The target is a bacterial DUF1569 domain-containing protein: MPVHNVFDAEERDALIARIDTLQAETRPRWGKMNAGQMLAHNSLIFEGALNDTYPTMNPVLRWVVSRLIRGAVIGDRPYIKNSRTVPAWVVADPRDFEKEKDRLLGNIARVHELGPSHFEGKHNPTFGRLTAAEWNRVFIKHLDYHLDQFGV

The starting binder is a 121-residue nanobody: QVQLVESGGGLVQAGGSLRLSCAASGFIENILLMRWYRQAPGKEREWVAAIYWHTGYTYYADSVKGRFTISRDNAKNTVYLQMNSLKPEDTAVYYCNVFMFSPGGYFELYWGQGTQVTVSA

Folding the sequences together gives this model.
């Protein structure tokens, strides 16, 4: 399955448009998050990279988790439907859907504005130094999975 | 610093048409998209349509596809919503917003005050 390129303006706009069609009451095809929680969940991933803020996690657990998810997150393996979210990125509390939607749109647009040169070689605490293409996979492969989860 | 002014609302019979306008003024640079939302009494605000400034692509909620058309005039920083085949269910306050880049790499969202559309049976 091809991975869209957040650094391309047409693909960014198409991605943002998919998010705009989502409604607060949209039910997921699988999993337990509601639409607002899913949007917040994806913002955590973007904001981790943008602000160099990653959820605190036990270093041993982080190492184990990275070995389990590397192929899915930055490699070519598809995400497995209904897979558990790693504890550091779980969002279970109530969320304001419209605020979370605009938050995520802003994060996507900010990644695009910074461009691939900002991300090339940037250190990821879980996976080490990543290319811009691998960072795109961190952002977009996971987001595409969740948007498909919600039928958009 | 940015103001949005909606206009063109009013009372119309079912099957009729209205054209809404949303003019953006103030410090207007680097618009990403402009959108229309609506809010009926006692209901949540819902997205209606969007136009993306760079690409010109337009998108619509399923409830209005084929009846509503969003367009823009870039020289005036204005978007329009042509609403045809109006139904009583389209009765709402219609809001526009602009999502834009600001200096320093932040994105800003501005809302208009809204314009009332009432569709009589």
């Amino acid at each position: 399955m091809p991975v869209h390129n957040v650094f391309d303006a047409e693909e960014r706009d198409a991605l943002i448009a998919r998010i705009d069609t989502l409604q607060a009451e949209t039910r997921p095809r699988w999993g337990k998050m509601n639409a607002g929680q899913m949007l917040a969940h994806n913002s955590l991933i973007f904001e981790g990279a943008l602000n160099d803020t990653y959820p605190t996690m036990n270093p041993v657990l982080r190492w184990v988790v990275s070995r389990l998810i590397r192929g899915a997150v930055i490699g070519d393996r598809p995400y497995i439907k209904n897979s558990r979210t790693v504890p550091a990125w779980v969002v279970a509390d109530p969320r304001d859907f419209e605020k979370e939607k605009d938050r995520l749109l802003g994060n996507i647009a900010r990644v695009h504005e910074l461009g691939p040169s900002h991300f090339e070689g940037k250190h990821n605490p879980t996976f080490g130094r990543l290319t811009a293409a691998e960072w795109n996979r961190v952002f977009i492969k996971h987001l595409d999975y969740h948007l498909d989860q919600f039928g958009v | 610093q940015v103001q949005l002014v909606e206009s063109g609302g009013g009372l119309v019979q079912a099957g009729g048409s209205l054209r809404l306008s949303c003019a953006a003024s103030g410090f207007i640079e680097n618009i990403l998209l402009m959108r229309w939302y609506r809010q009926a009494p006692g209901k949540e605000r819902e997205w209606v349509a969007a136009i993306y400034w760079h690409t010109g692509y337009t998108y619509y909620a399923d409830s209005v596809k084929g009846r509503f058309t969003i367009s823009r005039d870039n020289a005036k920083n204005t978007v329009y919503l042509q609403m045809n085949s109006l139904k009583p269910e389209d009765t709402a306050v219609y809001y526009c917003n602009v999502f834009m880049f600001s200096p320093g790499g932040y994105f800003e969202l501005y809302w208009g005050q809204g314009t009332q559309v009432t569709v009589s049976a």

The site is largely helical and has two parts, one running from target Asp13 to Thr21 and the other from Glu98 to Leu114. Both mix charged side chains with small or aliphatic ones. Numbering is sequential along each chain and follows no antibody scheme. All structures and outcomes here are model predictions, not experimental results.

At the start, the binder's Arg35 in CDR1 links the two parts through salt bridges to target Asp20 and Asp102. CDR2 residues Tyr52, Thr55 and Tyr59 face the first part, as does framework Trp47. CDR3 residues Phe99, Phe101, Phe107 and Leu109 lie along the second, where framework Tyr37 adds hydrogen bonds. Each variant is compared with its parent, the best design up to that point.

There is reason to expect that R35F+Y57K+F107M makes binding much weaker. No reliable pose emerges, so only the parent's contacts can guide us. Phenylalanine at binder position 35 cannot form either salt bridge, and methionine at 107 removes a ring that rests on target Gly106, Ala109 and Arg110. Binder Tyr57 only grazes target Glu10, so the other two replacements are the likelier causes.

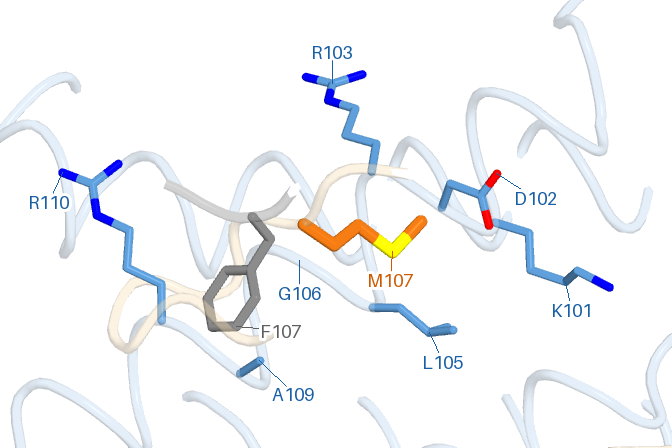
F107M laid onto the parent's pose near target Gly106, Ala109 and Arg110, with the old side chain gray, the new one orange and target residues blue. Here and below, any dashes link polar atoms that lie close in one sampled model; the description keeps to bonds found in a majority of the models.

L32M+Y52N+F99P seems, in the model, to diminish affinity sharply. The binder's placement is again uncertain. Its Leu32 has only marginal contacts to lose, but Tyr52 covers target Asp13, Ile16 and Ala17, and Phe99 covers Asp102, Leu105 and Gly106. Asparagine and proline offer far less surface, and proline may also distort the base of CDR3.

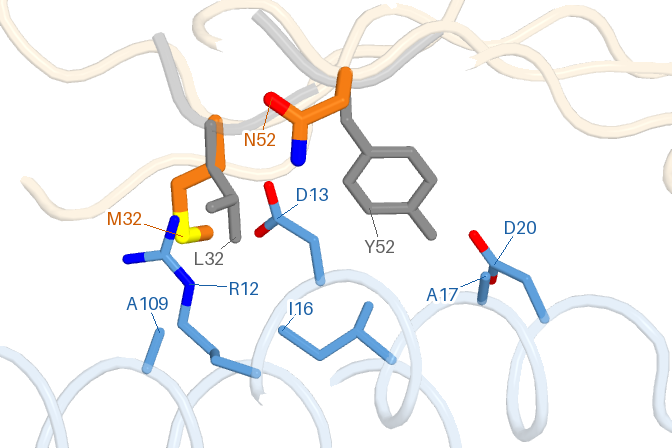
Y52N and L32M laid onto the parent's pose, with target Asp13, Ile16, Ala17 and Asp20.

The Y52F+G104F+F107Y variant is predicted to bind more avidly than the parent. Binder Phe52 stays on target Asp13 and Ile16 but gives up the tyrosine's hydrogen bonds to Asp20 and the Ala17 backbone, while binder Tyr59 gains one to Asp20. Binder Tyr107 shifts onto target Asp102, Arg103 and Gly106 and hydrogen-bonds to the Arg103 backbone. The new Phe104 finds no lasting contact. The hydroxyl may be more useful at 107 than at 52, although the replacements are not separated. All three are carried forward.

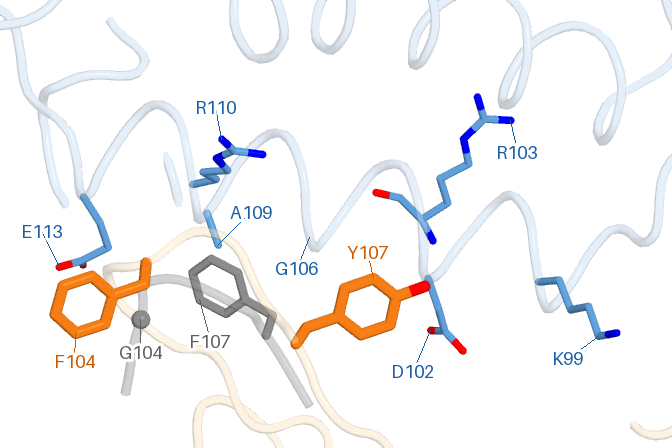
F107Y and G104F, with target Asp102, Arg103, Gly106, Ala109 and Arg110.

Y59R+F99I+P103T is expected to make binding much weaker. The model cannot settle on a pose. In the parent, binder Tyr59 lies against target Ala17 and Asp20 and hydrogen-bonds to the latter. Arginine complements that charge but lacks the flat ring, and isoleucine removes another ring at binder position 99. Binder Pro103 has no regular contact, though it may shape the loop.

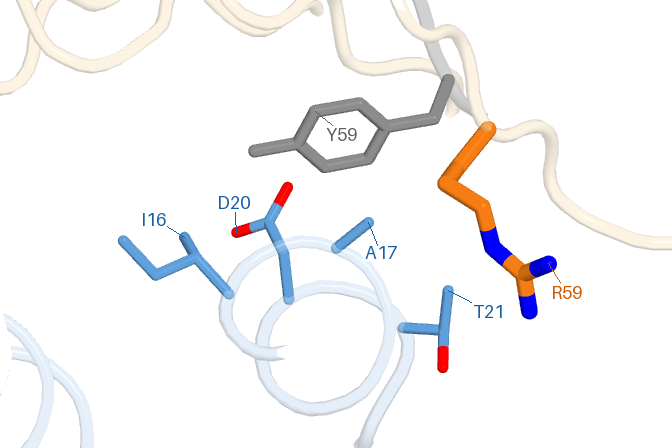
Y59R, with target Ile16, Ala17, Asp20 and Thr21.

R35P+F52K appears to diminish predicted affinity greatly. There is no dependable pose to inspect. Proline removes the binder's salt bridges to target Asp20 and Asp102 and may disturb its own strand. Lysine at binder position 52 could in principle pair with target Asp13, but is a poor substitute for a ring over Ile16.

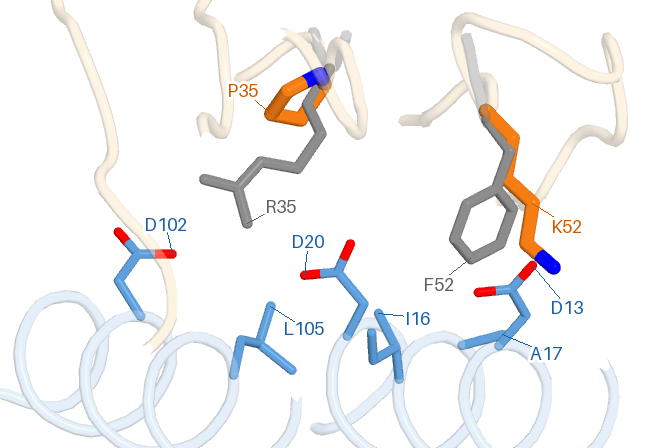
F52K and R35P laid onto the parent's pose, with target Asp13, Ile16, Asp20 and Asp102.

The W53S+F99L+G105Y variant is likely, by computation, to bind less avidly than the parent. Binder Leu99 does not hold the phenylalanine's contacts with target Asp102 and Leu105, and binder Tyr107 loses its packing against Arg103. The new Tyr105 reaches target Glu113, while binder position 53 has no persistent contact before or after. An added contact at the rim apparently fails to offset losses nearer the center.

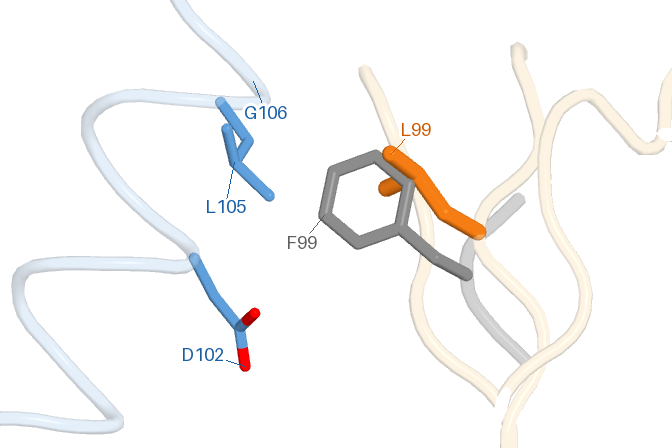
F99L, with target Asp102, Leu105 and Gly106.

There is reason to expect that F99I+G105N+L109I makes binding weaker. Binder Ile99 only brushes target Asp102 and Leu105, Asn105 loses the glycine's faint contact with target Arg110, and Ile109 meets target Asp102 as leucine did. The clearest change is at 99, where a shorter, branched side chain seems to fit less well than the ring.

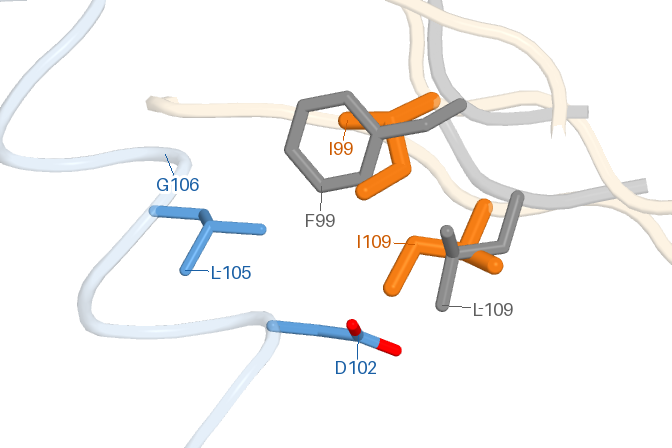
F99I and L109I, with target Asp102, Leu105 and Gly106.

F52R+Y59W+L109R seems to diminish modelled affinity severely. The complex has no trustworthy arrangement. Arginines replace the binder's nonpolar contacts with target Asp13, Ile16 and Asp102, and the bulkier tryptophan lacks the hydroxyl with which Tyr59 can bond to target Asp20. Adding positive charge opposite acidic residues is evidently not enough in this combination.

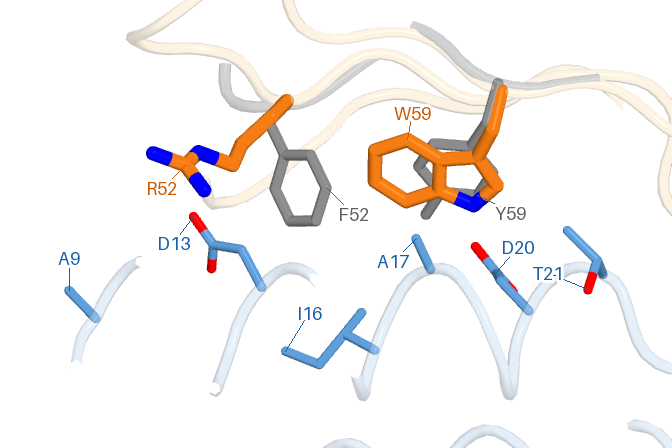
F52R and Y59W laid onto the parent's pose, with target Asp13, Ile16, Ala17 and Asp20.

The F52Y+F99H+G105Q variant is predicted to bind far less avidly than the parent. Its pose is unresolved. Tyrosine at binder position 52 is compatible with a pose in the starting design, and Gly105 hardly meets the target. Suspicion therefore falls mainly on histidine at 99, a smaller and more polar ring for a position that faces target Leu105.

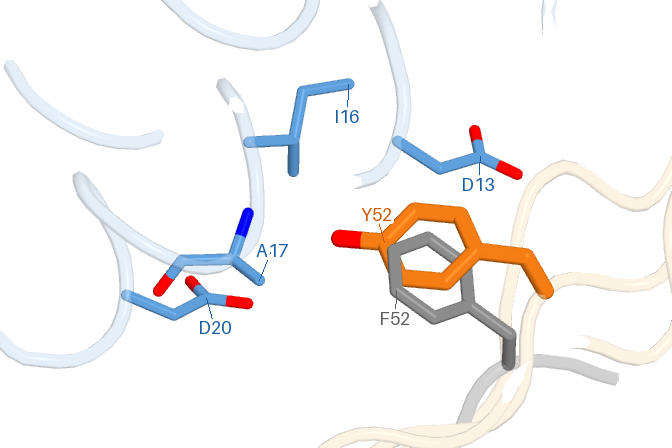
F52Y, with target Asp13, Ile16, Ala17 and Asp20.

G105E+L109V is expected to make binding stronger. Binder Val109 keeps the contact with target Asp102, and Glu105 has no stable contact of its own. The neighboring binder Tyr106 now packs against target Arg110 and hydrogen-bonds to target Asn51, while binder Trp47 leaves Asp20 and Phe101 leaves Glu113. A small adjustment of CDR3 could account for the gain, but the replaced residues' own contacts do not. Both replacements enter the parent.

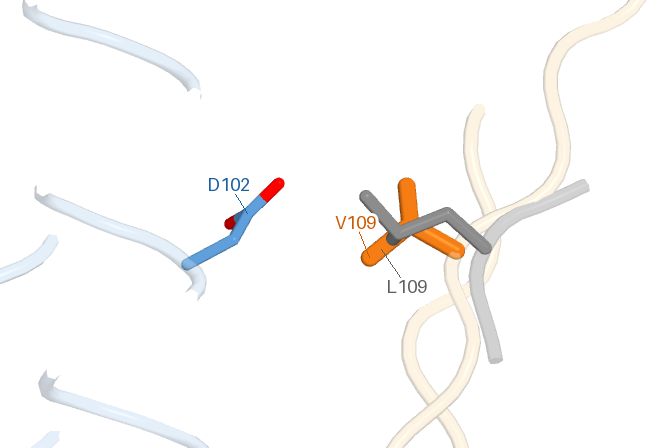
L109V, with target Asp102.

R35S+Y59N appears to diminish computed affinity sharply. No convincing pose is found. Both replacements shorten binder side chains that engage target Asp20, taking away Arg35's salt bridges and Tyr59's ring over Ala17, Asp20 and Thr21. Serine and asparagine can form hydrogen bonds, but probably lack the reach needed here.

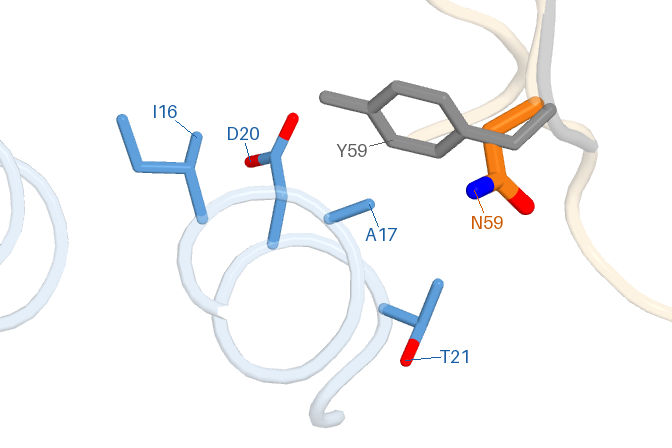
Y59N laid onto the parent's pose, with target Ala17, Asp20 and Thr21.

The T58P+S102R+Y106P variant is predicted to bind more avidly than the parent. The new residues contribute little directly: binder Pro58 has no sustained contact, Arg102 skims target Arg110 and Glu113, and Pro106 gives up the bond to target Asn51 and only grazes Arg110. Existing binder residues gain packing, however, with Arg35 against target Asp20, Phe52 against Ala17 and Phe101 against Arg110. The prolines may restrain the backbone in a favorable shape, though that is an inference. All three replacements are kept.

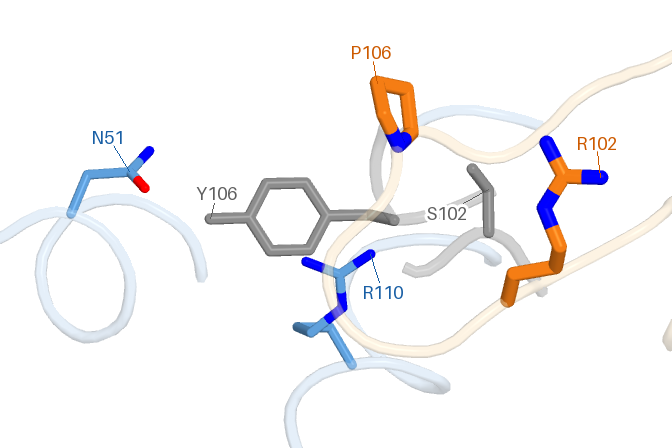
Y106P and S102R, with target Asn51 and Arg110.

There is reason to expect that Y59D+P106T makes binding much weaker. Binder Asp59 touches only target Thr21, losing the tyrosine's packing on Ala17 and Asp20 and its hydrogen bond. It also brings a negative charge near target Asp20. Binder Thr106 makes no steady contact, and a hydrogen bond from the binder's Glu105 backbone to target Arg110 disappears, so both parts of the site suffer.

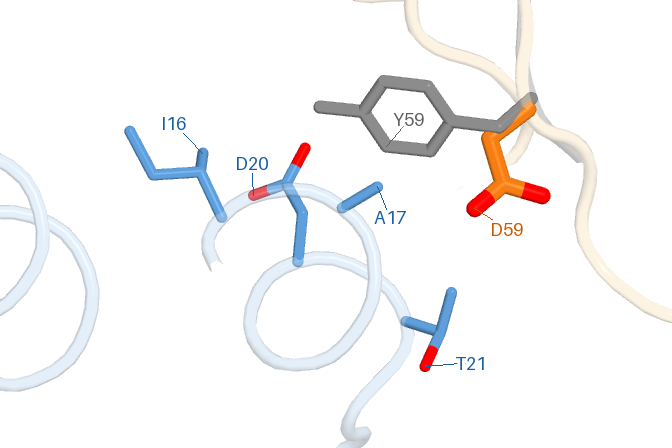
Y59D, with target Ala17, Asp20 and Thr21.

F52Y+Y107F seems to diminish predicted affinity. It restores two starting residues and changes only two hydroxyls. Binder Tyr52 keeps its packing and adds hydrogen bonds to the backbone of target Asp13 and Ala17. Binder Phe107 also keeps its packing but loses the bond to the target's Arg103 backbone, and binder Trp47 gains packing on Asp20 as Arg35 loses it. This supports the Phe52 and Tyr107 pairing without showing which matters more, and suggests that extra hydrogen bonds need not help.

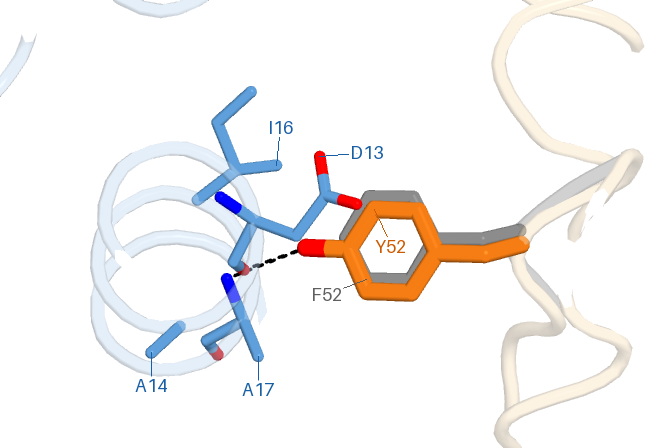
F52Y, with target Asp13, Ala14, Ile16 and Ala17.

The A50P+F99L+F104L variant is expected to bind far less avidly than the parent. Binder Leu99 does reach target Asp102 and Leu105 this time, Pro50 grazes Asp20 as alanine did, and Leu104 loses only light contacts. Elsewhere, binder Leu32 gains target Ile16, but Arg35 loses its packing on Asp20, and the backbone hydrogen bonds from binder Trp47 to target Gln23 and from binder Glu105 to target Arg110 vanish. Proline may disturb the strand leading into CDR2, but the contacts do not single out a cause.

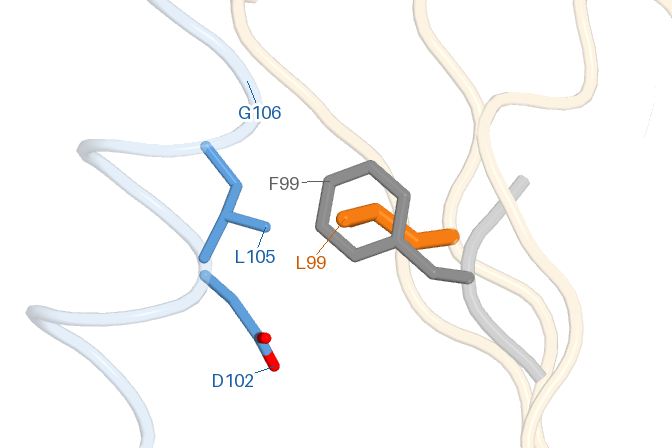
F99L, with target Asp102, Leu105 and Gly106.

The best design overall carries Y52F+T58P+S102R+G104F+G105E+Y106P+F107Y+L109V. It is predicted to bind far better than the start, with moderate confidence in the modelled interface.

Its sequence is: QVQLVESGGGLVQAGGSLRLSCAASGFIENILLMRWYRQAPGKEREWVAAIFWHTGYPYYADSVKGRFTISRDNAKNTVYLQMNSLKPEDTAVYYCNVFMFRPFEPYEVYWGQGTQVTVSA

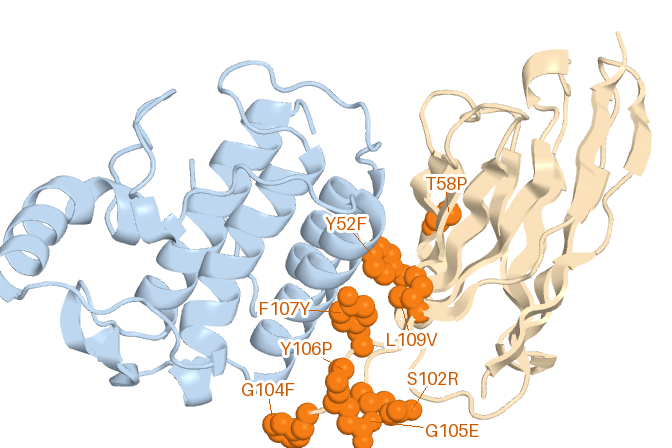
The final complex, with the target pale blue, the binder pale orange and the side chains that differ from the start as orange spheres.

The predictions favor a binder that spans target Asp20 and Asp102 with Arg35 and surrounds that link with aromatic rings. On one side, binder Phe52 covers target Asp13, Ile16 and Ala17, and Tyr59 both packs against and hydrogen-bonds to Asp20. On the other, binder Phe99 covers target Asp102 and Leu105, Tyr107 lies over Gly106 and bonds to the Arg103 backbone, and a compact Val109 meets Asp102. Binder Tyr37, Trp47 and Phe101 complete the interface, though they are never varied.

Every variant that replaces binder Arg35, Tyr59 or Phe99 is predicted to bind less well, always alongside other replacements, so these are the residues to preserve first. The predictions also argue against charged or small polar residues at binder positions 52 and 59, and against aliphatic ones at 99. There is more freedom at binder position 58 and within CDR3 at 102 and 104 to 106, where the favored residues may help chiefly by positioning their neighbors.